# Side-chain swaps in a nanobody against a PaaX family regulator

The starting design is a 126-residue nanobody (VHH) modelled against a PaaX family transcriptional regulator from Sulfolobus islandicus, or possibly one domain of it.

Target: MSKPLGEPKGLVEKCWNLSEVEQAYRAFLEKWNGVLEKVSSLKSNEAFVTRILLVHEYRKFLNIDSDLPEDLLPPNWIGYTAYDLFMKLREELTPKANEFFYKVYEP

Starting binder: QVQLQESGGGLVAAGGSLRLSCAASGNISSIAIMGWYRQAPGKERELVASINRRGGAYYADSVKGRFTISRDNAKNTVYLAMASLKPEDTAVYYCAASRRYFYPSPGVSEDEYDYWGQGTQVTVSS

The two are predicted to dock like this:
Amino acid sequence: MSKPLGEPKGLVEKCWNLSEVEQAYRAFLEKWNGVLEKVSSLKSNEAFVTRILLVHEYRKFLNIDSDLPEDLLPPNWIGYTAYDLFMKLREELTPKANEFFYKVYEP
Amino acid sequence: QVQLQESGGGLVAAGGSLRLSCAASGNISSIAIMGWYRQAPGKERELVASINRRGGAYYADSVKGRFTISRDNAKNTVYLAMASLKPEDTAVYYCAASRRYFYPSPGVSEDEYDYWGQGTQVTVSS
């Protein structure tokens, strides 16, 4: 037996730092809840840029979530809350963002 | 603008049960989370329980296992089922709602909640 591999426990600990992931989600929630409060007052160009930024920042979590074992997540996993906020913001931003896009793109 | 109306408070003997109700009206689609706070005489208001639109619930340690929060989306109503009541549960219970998406925890400020009901008295006698 030339190479016994490490225990699965050690590999899981290296891959799953839930506290750091939670902190990143908390920062996302704080910033984007602030934006949600003001979304109705955004101009169409501001909504266009804001939707781009929202999608850019949220996509950073996609690799993190795909690596997390679902059975280790608490029932109220903070990532679910972040997803709900993301979807709400996209819904609220999209009409104004599309209004700007059609004005600029269609002569 | 959201209006919240509590009901179901009253006088109950220790060990008894009550169910509080909070009906929401107005721009209810803007509500991300609802919860219950309580304030006993001479004490600061404290979070008791909260529930998000997915049904995910949070409970303060002092009420875990005795209180259950639930929601009826068809009626836009949140309930607090209180069992095994103790004299220390005596307080005015307030319904609160937030437009913000947050993960409830012991450190969540009352400032995170945008709308408040008028309160309903719960009195637990020994």
């Amino acid at each position: 037996m030339s190479k016994p591999l490490g225990e699965p426990k050690g590999l899981v600990e290296k891959c799953w730092n839930l506290s750091e992931v939670e902190q990143a989600y908390r920062a996302f929630l704080e910033k984007w809840n602030g934006v949600l409060e003001k979304v109705s007052s955004l101009k169409s160009n501001e909504a266009f840029v804001t939707r781009i930024l929202l999608v850019h920042e949220y996509r950073k979590f996609l690799n993190i979530d795909s690596d997390l074992p679902e059975d280790l997540l608490p029932p109220n996993w903070i990532g679910y809350t972040a997803y709900d906020l993301f979807m709400k913001l996209r819904e609220e931003l999209t009409p104004k963002a599309n209004e700007f896009f059609y004005k600029v793109y269609e002569p | 603008q959201v209006q919240l109306q509590e009901s179901g408070g009253g006088l109950v003997a220790a060990g008894g049960s009550l169910r509080l109700s909070c009906a929401a009206s107005g721009n209810i689609s803007s509500i991300a989370i609802m919860g219950w706070y309580r304030q006993a005489p001479g004490k600061e208001r404290e979070l008791v329980a909260s529930i998000n639109r997915r049904g995910g619930a949070y409970y303060a340690d002092s009420v875990k296992g005795r209180f259950t929060i639930s929601r009826d989306n068809a009626k836009n109503t949140v309930y607090l089922a209180m069992a095994s009541l103790k004299p220390e549960d005596t307080a005015v219970y307030y319904c609160a709602a937030s437009r913000r998406y947050f993960y409830p925890s012991p450190g969540v400020s009352e400032d995170e909640y945008d709308y408040w009901g008028q309160g309903t008295q719960v009195t637990v006698s020994s």

Numbering runs sequentially along each chain, without an antibody scheme. All structures and changes in binding here are computed, and none is measured.

The binder sits against a largely helical surface. From CDR2, Arg54 rests against target Tyr80 and forms a salt bridge with target Asp84. From CDR3, Arg100 lies along target Asn33 and pairs with target Glu37. Binder Tyr101 nestles among target Leu36, Asp84, Leu85 and Lys88, its backbone hydrogen-bonded to Asn33, while binder Tyr103 meets target Ile78.

Each candidate is built on, and compared with, the best design so far, called the incumbent.

## Asn52Tyr + Arg100Thr + Tyr101Ser

Problem: Binder Asn52 in CDR2 has no stable contact, Arg100 pairs with target Glu37, and Tyr101 lies against target Leu36 and Leu85. Do the predictions support ordering this candidate?

Solution: No, predicted binding is far worse, and the model cannot place the binder reliably. Removing both a charge pair and an aromatic ring is a plausible cause, though the swaps cannot be judged separately.

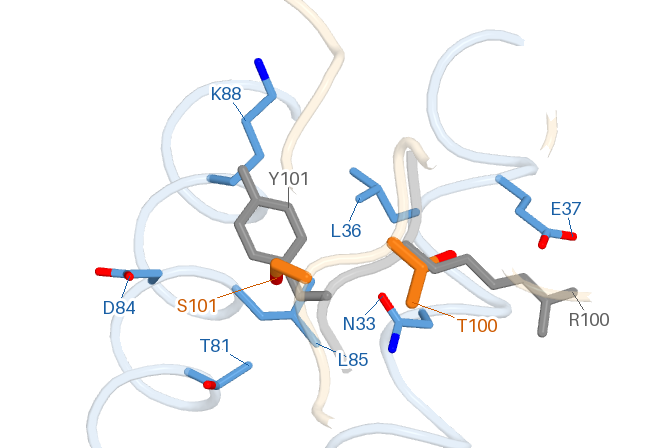
Tyr101Ser and Arg100Thr laid onto the earlier pose near target Asn33, Leu36, Glu37 and Leu85, with old side chains gray, new ones orange and target residues blue. These views use one predicted model apiece and draw its polar contacts as dashes; only those that persist from model to model count as bonds in the text.

## Pro104Leu

Problem: Binder Pro104 in CDR3 makes no lasting contact. How does modelled binding compare with leucine there?

Solution: It is tighter, and this candidate becomes the incumbent. Leu104 only grazes target Asn76, but binder Tyr103 now reaches target Arg26. Releasing proline's backbone constraint may let the loop settle better.

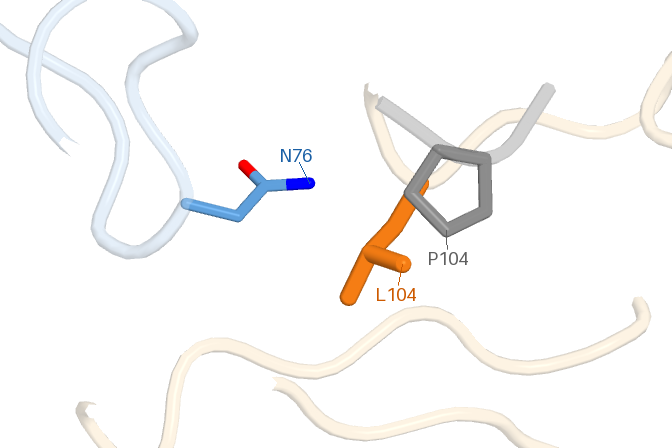
Pro104Leu beside target Asn76.

## Leu104Asn

Problem: Binder Leu104 grazes target Asn76. Does asparagine reduce predicted affinity?

Solution: Yes, it does, so leucine stays. Asn104 holds no regular contact. Since asparagine also lifts proline's constraint, loop freedom is probably not the whole story, and leucine's nonpolar bulk seems to help.

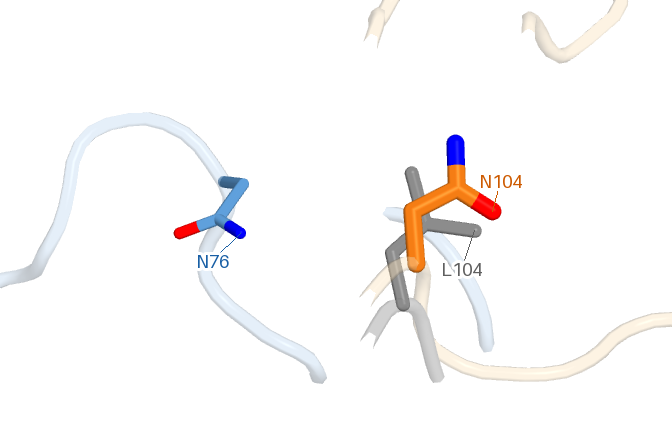
Leu104Asn beside target Asn76.

## Arg100Ile

Problem: Binder Arg100 lies along target Asn33 and pairs with Glu37. Is isoleucine likely to improve, impair or maintain binding?

Solution: It is predicted to impair binding severely, and no reliable pose emerges. Short, branched and uncharged, isoleucine cannot pair with glutamate. This lone swap suggests that the position needs reach and positive charge.

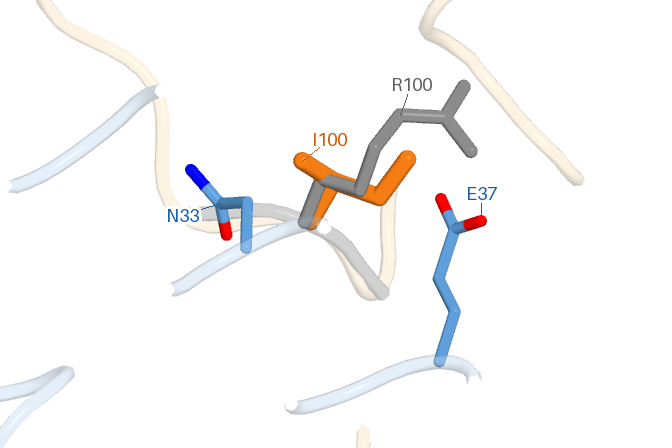
Arg100Ile near target Asn33 and Glu37.

## Ser29Pro + Arg54Lys + Arg99Lys

Problem: Binder Ser29 in CDR1 makes a backbone hydrogen bond to target Lys88, Arg54 engages target Tyr80 and Asp84, and Arg99 in CDR3 skims target Leu36. Would this candidate be expected to bind better or worse?

Solution: Far worse, and its placement is uncertain. Both lysines preserve charge, so charge alone apparently cannot hold the pose. Proline could distort CDR1, but no swap is isolated.

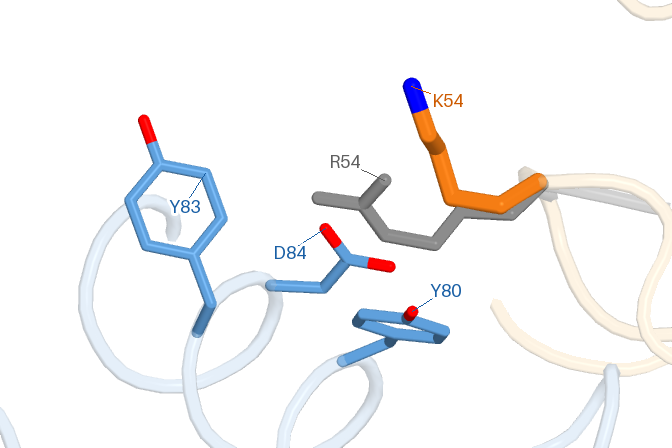
Arg54Lys laid onto the earlier pose near target Tyr80, Tyr83 and Asp84.

## Pro106Glu

Problem: Binder Pro106 in CDR3 has no stable contact. How does the glutamate candidate compare in predicted binding?

Solution: It binds more tightly in the model and becomes the incumbent. Glu106 forms a salt bridge with target Arg26, and binder Ser105 gains a hydrogen bond to the same arginine. The likely benefit is giving that positive side chain polar partners.

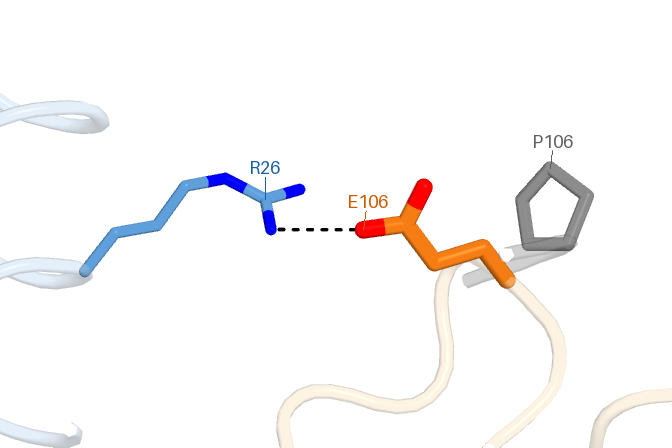
Pro106Glu beside target Arg26.

## Arg54Lys + Gly56Asp + Arg99Phe

Problem: Binder Arg54 engages target Tyr80 and Asp84, Gly56 in CDR2 brushes target Asn76, and Arg99 skims target Leu36. Do these swaps lower computed affinity?

Solution: Yes, sharply, leaving no trustworthy pose. Aspartate may crowd a spot suited to glycine, and phenylalanine trades charge for bulk. Both candidates carrying Lys54 also alter position 99, so the cause stays open.

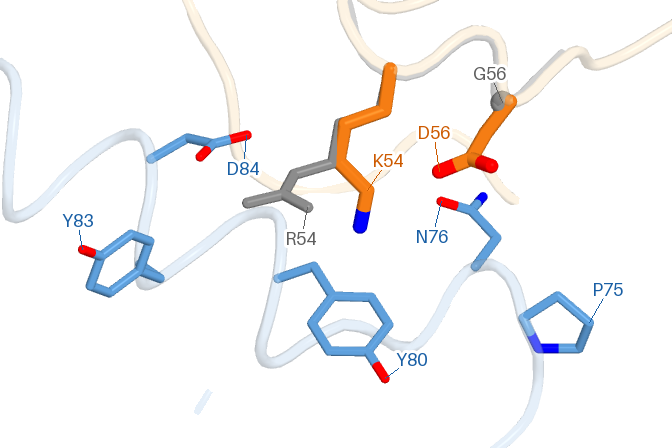
Arg54Lys and Gly56Asp laid onto the earlier pose near target Asn76, Tyr80 and Asp84.

## Arg54Tyr + Arg100Lys + Ser105Asp

Problem: Binder Arg54 and Arg100 pair with target Asp84 and Glu37 respectively, and Ser105 hydrogen-bonds to target Arg26. What is the likely effect on binding?

Solution: Predicted binding is impaired. Tyr54 lies against Tyr80 and Asp84, binder Arg53 takes up the Asp84 salt bridge, and Lys100 keeps the one to Glu37. Asp105 pairs with Arg26 but sits near the like-charged target Glu22, while binder Glu106 loses its bridge. Crowded negative charge may contribute, as may either arginine replacement.

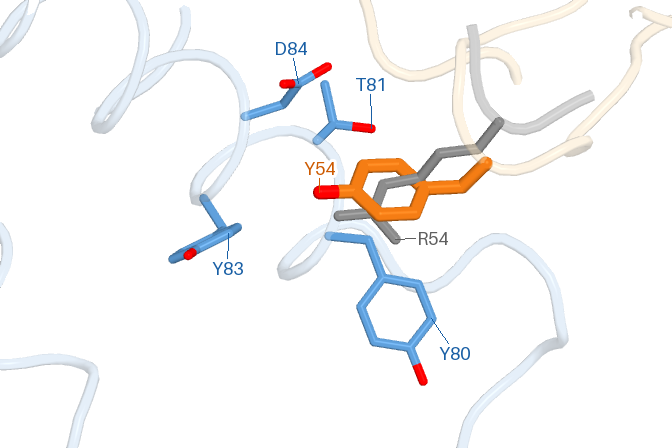
Arg54Tyr near target Tyr80, Thr81, Tyr83 and Asp84.

## Tyr103Trp

Problem: Binder Tyr103 touches target Asn76 and Ile78 and hydrogen-bonds to the Asn76 backbone. Is tryptophan worth ordering for better predicted binding?

Solution: It comes out about the same, so tyrosine stays. Trp103 keeps the hydrogen bond and spreads across target Glu22, Arg26 and Ile78, but binder Ser105 loses its bond to Arg26. Gain and loss may cancel.

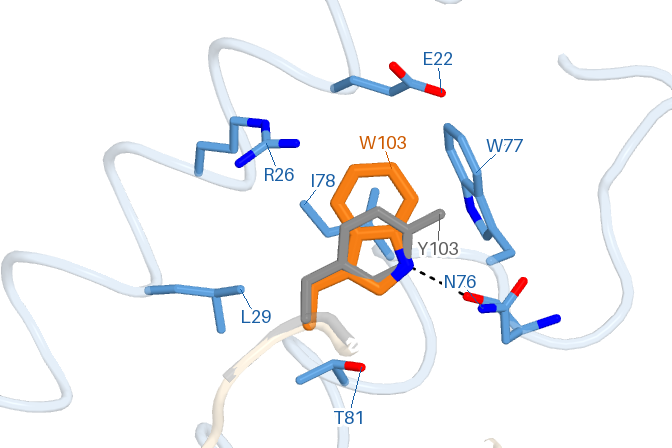
Tyr103Trp among target Glu22, Arg26, Asn76 and Ile78.

## Val108Ile

Problem: Binder Val108 in CDR3 makes no lasting contact. How does isoleucine compare in the model?

Solution: Predicted binding matches the incumbent's, and the swap is not kept. Ile108 also stays clear of the target, so its extra carbon presumably adds nothing to the interface.

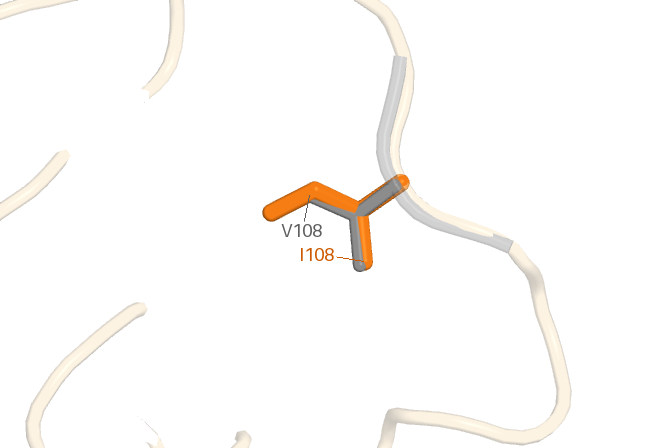
Val108Ile, with no target residue near enough to draw.

## Tyr101Ala + Phe102Leu + Tyr103Glu

Problem: Binder Tyr101 lies against target Leu36 and Leu85, Phe102 brushes target Thr81, and Tyr103 engages target Asn76 and Ile78. Does this trio reduce predicted affinity?

Solution: Yes, greatly, and the model finds no dependable placement. Losing three consecutive rings probably strips away much of CDR3's packing surface, and glutamate is a poor partner for nonpolar Ile78. Each swap's share is unknown.

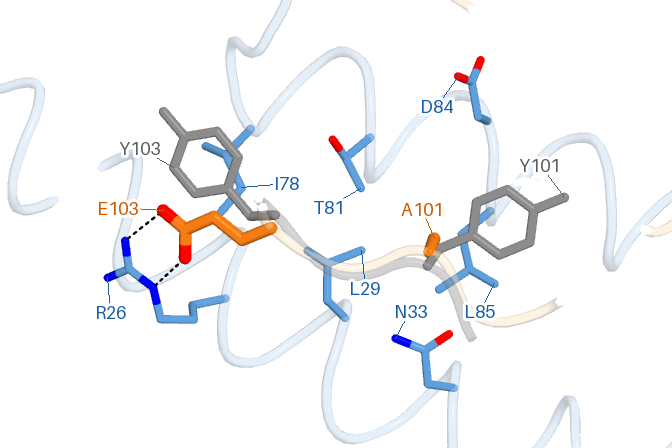
Tyr101Ala and Tyr103Glu near target Arg26, Asn33, Ile78 and Leu85.

## Arg54Leu

Problem: Binder Arg54 rests against target Tyr80 and pairs with Asp84. Should leucine improve, impair or maintain modelled binding?

Solution: It maintains it, and arginine stays. Leu54 still meets Tyr80, and binder Arg53 steps in to pair with Asp84, although binder Tyr103 stops resting against target Asn76. The neighbouring arginine probably makes the charge at position 54 dispensable.

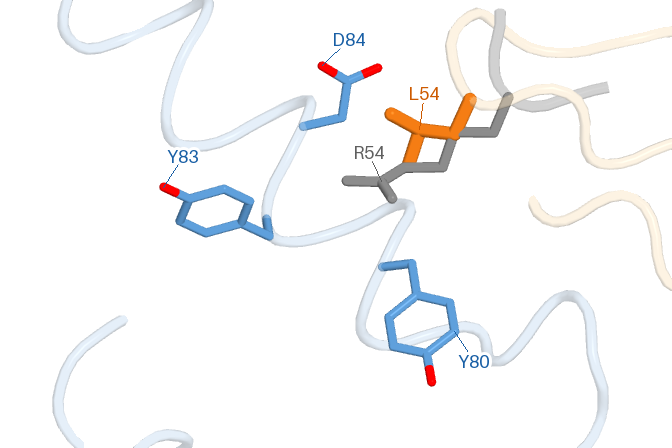
Arg54Leu near target Tyr80, Tyr83 and Asp84.

## Tyr101Trp

Problem: Binder Tyr101 sits among target Leu36, Asp84, Leu85 and Lys88, with a backbone hydrogen bond to Asn33. Do the predictions support ordering tryptophan here?

Solution: No, predicted binding drops steeply. Trp101 loses Leu36 while keeping the other contacts, a modest change for so large a fall. The site may fit tyrosine's shape too closely to take a wider ring.

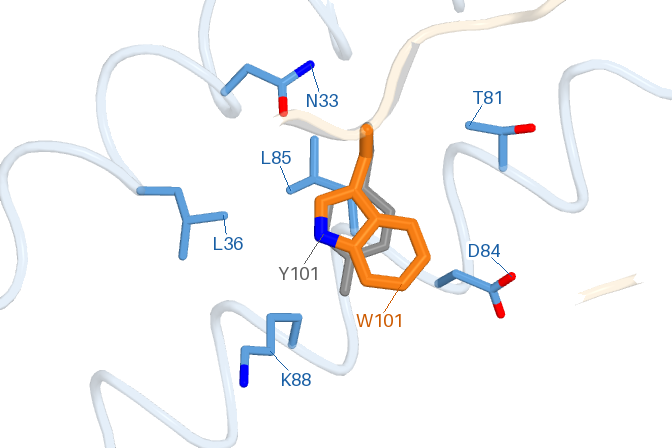
Tyr101Trp among target Asn33, Leu36, Asp84, Leu85 and Lys88.

## Ile28Thr + Phe102Ile + Tyr113Phe

Problem: Binder Ile28 in CDR1 and Tyr113 in CDR3 have no stable contacts, and Phe102 brushes target Thr81. How does this candidate's predicted binding compare?

Solution: It is tighter, and all three swaps enter the incumbent. Ile102 still only brushes Thr81, and Thr28 and Phe113 gain no contacts. The contacts do not explain the improvement, and no single swap can be credited.

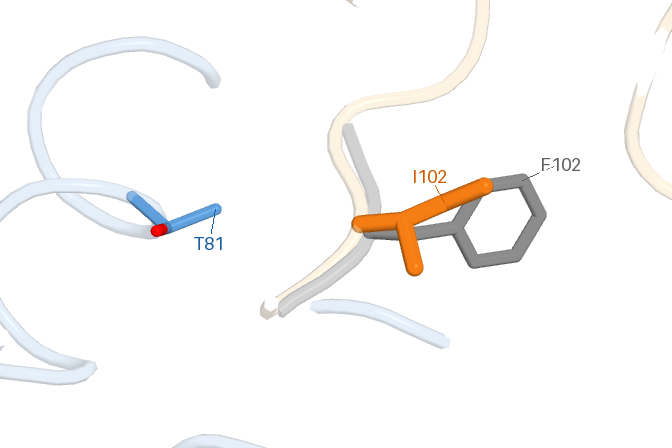
Phe102Ile beside target Thr81.

## Ser105Lys

Problem: Binder Ser105 hydrogen-bonds to target Arg26. Does lysine reduce computed affinity?

Solution: No, it leaves it about as is, and serine stays. Lys105 gives up Arg26 for a salt bridge with target Glu22, apparently an even trade. With both charges nearby, a charged residue here may be attracted by one and repelled by the other.

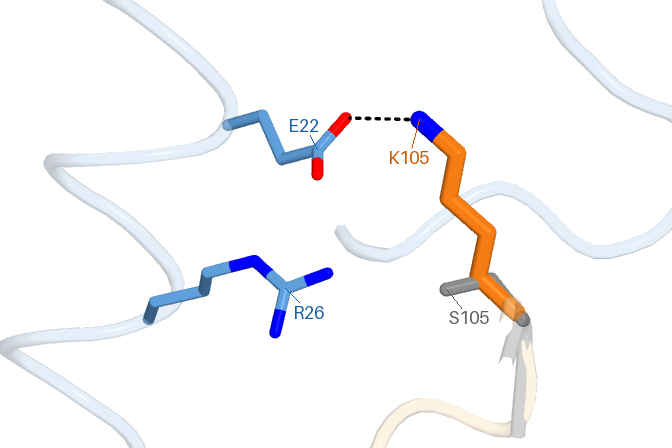
Ser105Lys near target Glu22 and Arg26.

## Val108Ile

Problem: Binder Val108 has no regular contact in the current incumbent either. What is isoleucine likely to do in this background?

Solution: It is predicted to maintain binding, and valine stays. Ile108 again finds no partner, probably because it lies too far from the target.

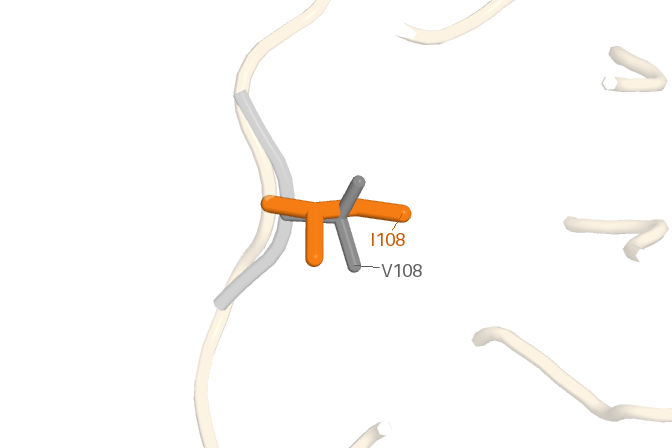
Val108Ile, with no target residue within drawing range.

## Gly107Pro

Problem: Binder Gly107 in CDR3 makes no lasting contact. Would the proline candidate be expected to bind better or worse?

Solution: Neither, it is about the same, so glycine stays. Pro107 makes no contact either. The loop seems to tolerate a stiffer backbone here without profiting from it.

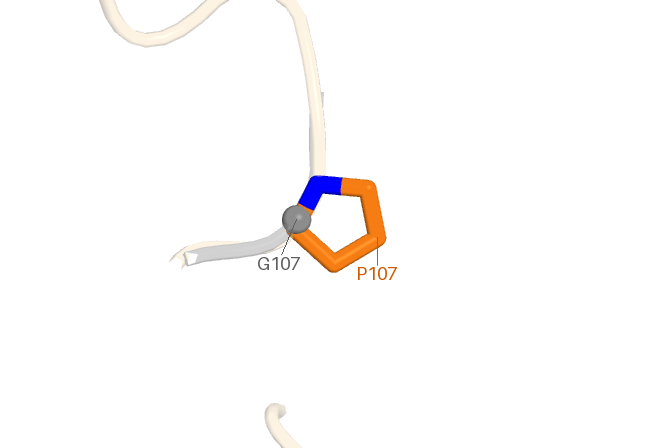
Gly107Pro, with no target residue near enough to draw.

## Ser29Asp

Problem: The backbone of binder Ser29 hydrogen-bonds to target Lys88. How does modelled binding compare with aspartate there?

Solution: It is about equal, and serine stays. Asp29 loses the hydrogen bond and merely grazes Lys88, forming no salt bridge. Loose charge attraction may offset the loss, or the bond may matter little.

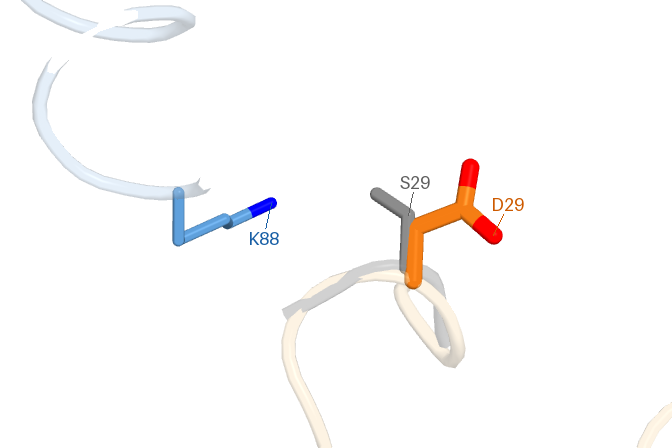
Ser29Asp beside target Lys88.

## The resulting design

The best design carries Ile28Thr + Phe102Ile + Pro104Leu + Pro106Glu + Tyr113Phe. It is predicted to bind far better than the start, with a confidently modelled interface.

Final binder: QVQLQESGGGLVAAGGSLRLSCAASGNTSSIAIMGWYRQAPGKERELVASINRRGGAYYADSVKGRFTISRDNAKNTVYLAMASLKPEDTAVYYCAASRRYIYLSEGVSEDEFDYWGQGTQVTVSS

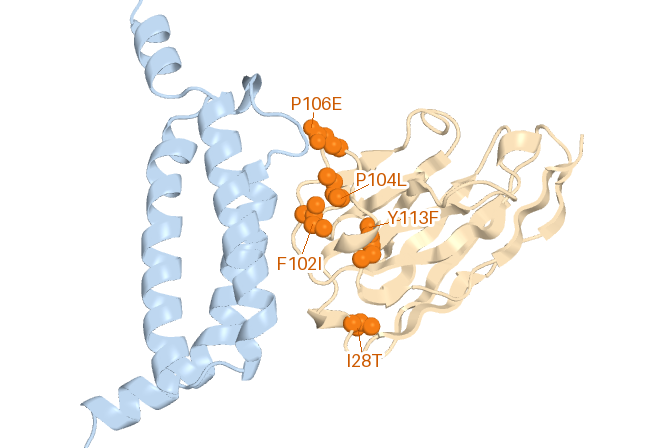
The whole final complex, with the target pale blue, the binder pale orange and side chains that differ from the start as orange spheres.

## What this target wants from a binder

The predictions favor keeping the CDR3 core. Binder position 100 wants a long, positive side chain for target Asn33 and Glu37, with arginine the best supported. Position 101 wants tyrosine against target Leu36, Asp84, Leu85 and Lys88. Position 103 takes tyrosine or tryptophan, covering target Ile78 and Arg26 and hydrogen-bonding to the Asn76 backbone.

Further along the loop, they favor leucine at 104 over proline or asparagine, and glutamate over proline at 106. The final model keeps binder Ser105's hydrogen bond to target Arg26 but not Glu106's salt bridge, so that swap may work partly through loop shape. In CDR2, position 54 can be arginine or leucine against target Tyr80, with binder Arg53 able to cover target Asp84.

The predictions argue against a short, uncharged residue at 100, tryptophan at 101, and stripping the rings from 101 through 103 together. Small residues at 101 and aspartate at 105 are suspect, though tried only in combinations. The swaps tried at 107 and 108, away from the target, offer no predicted gain.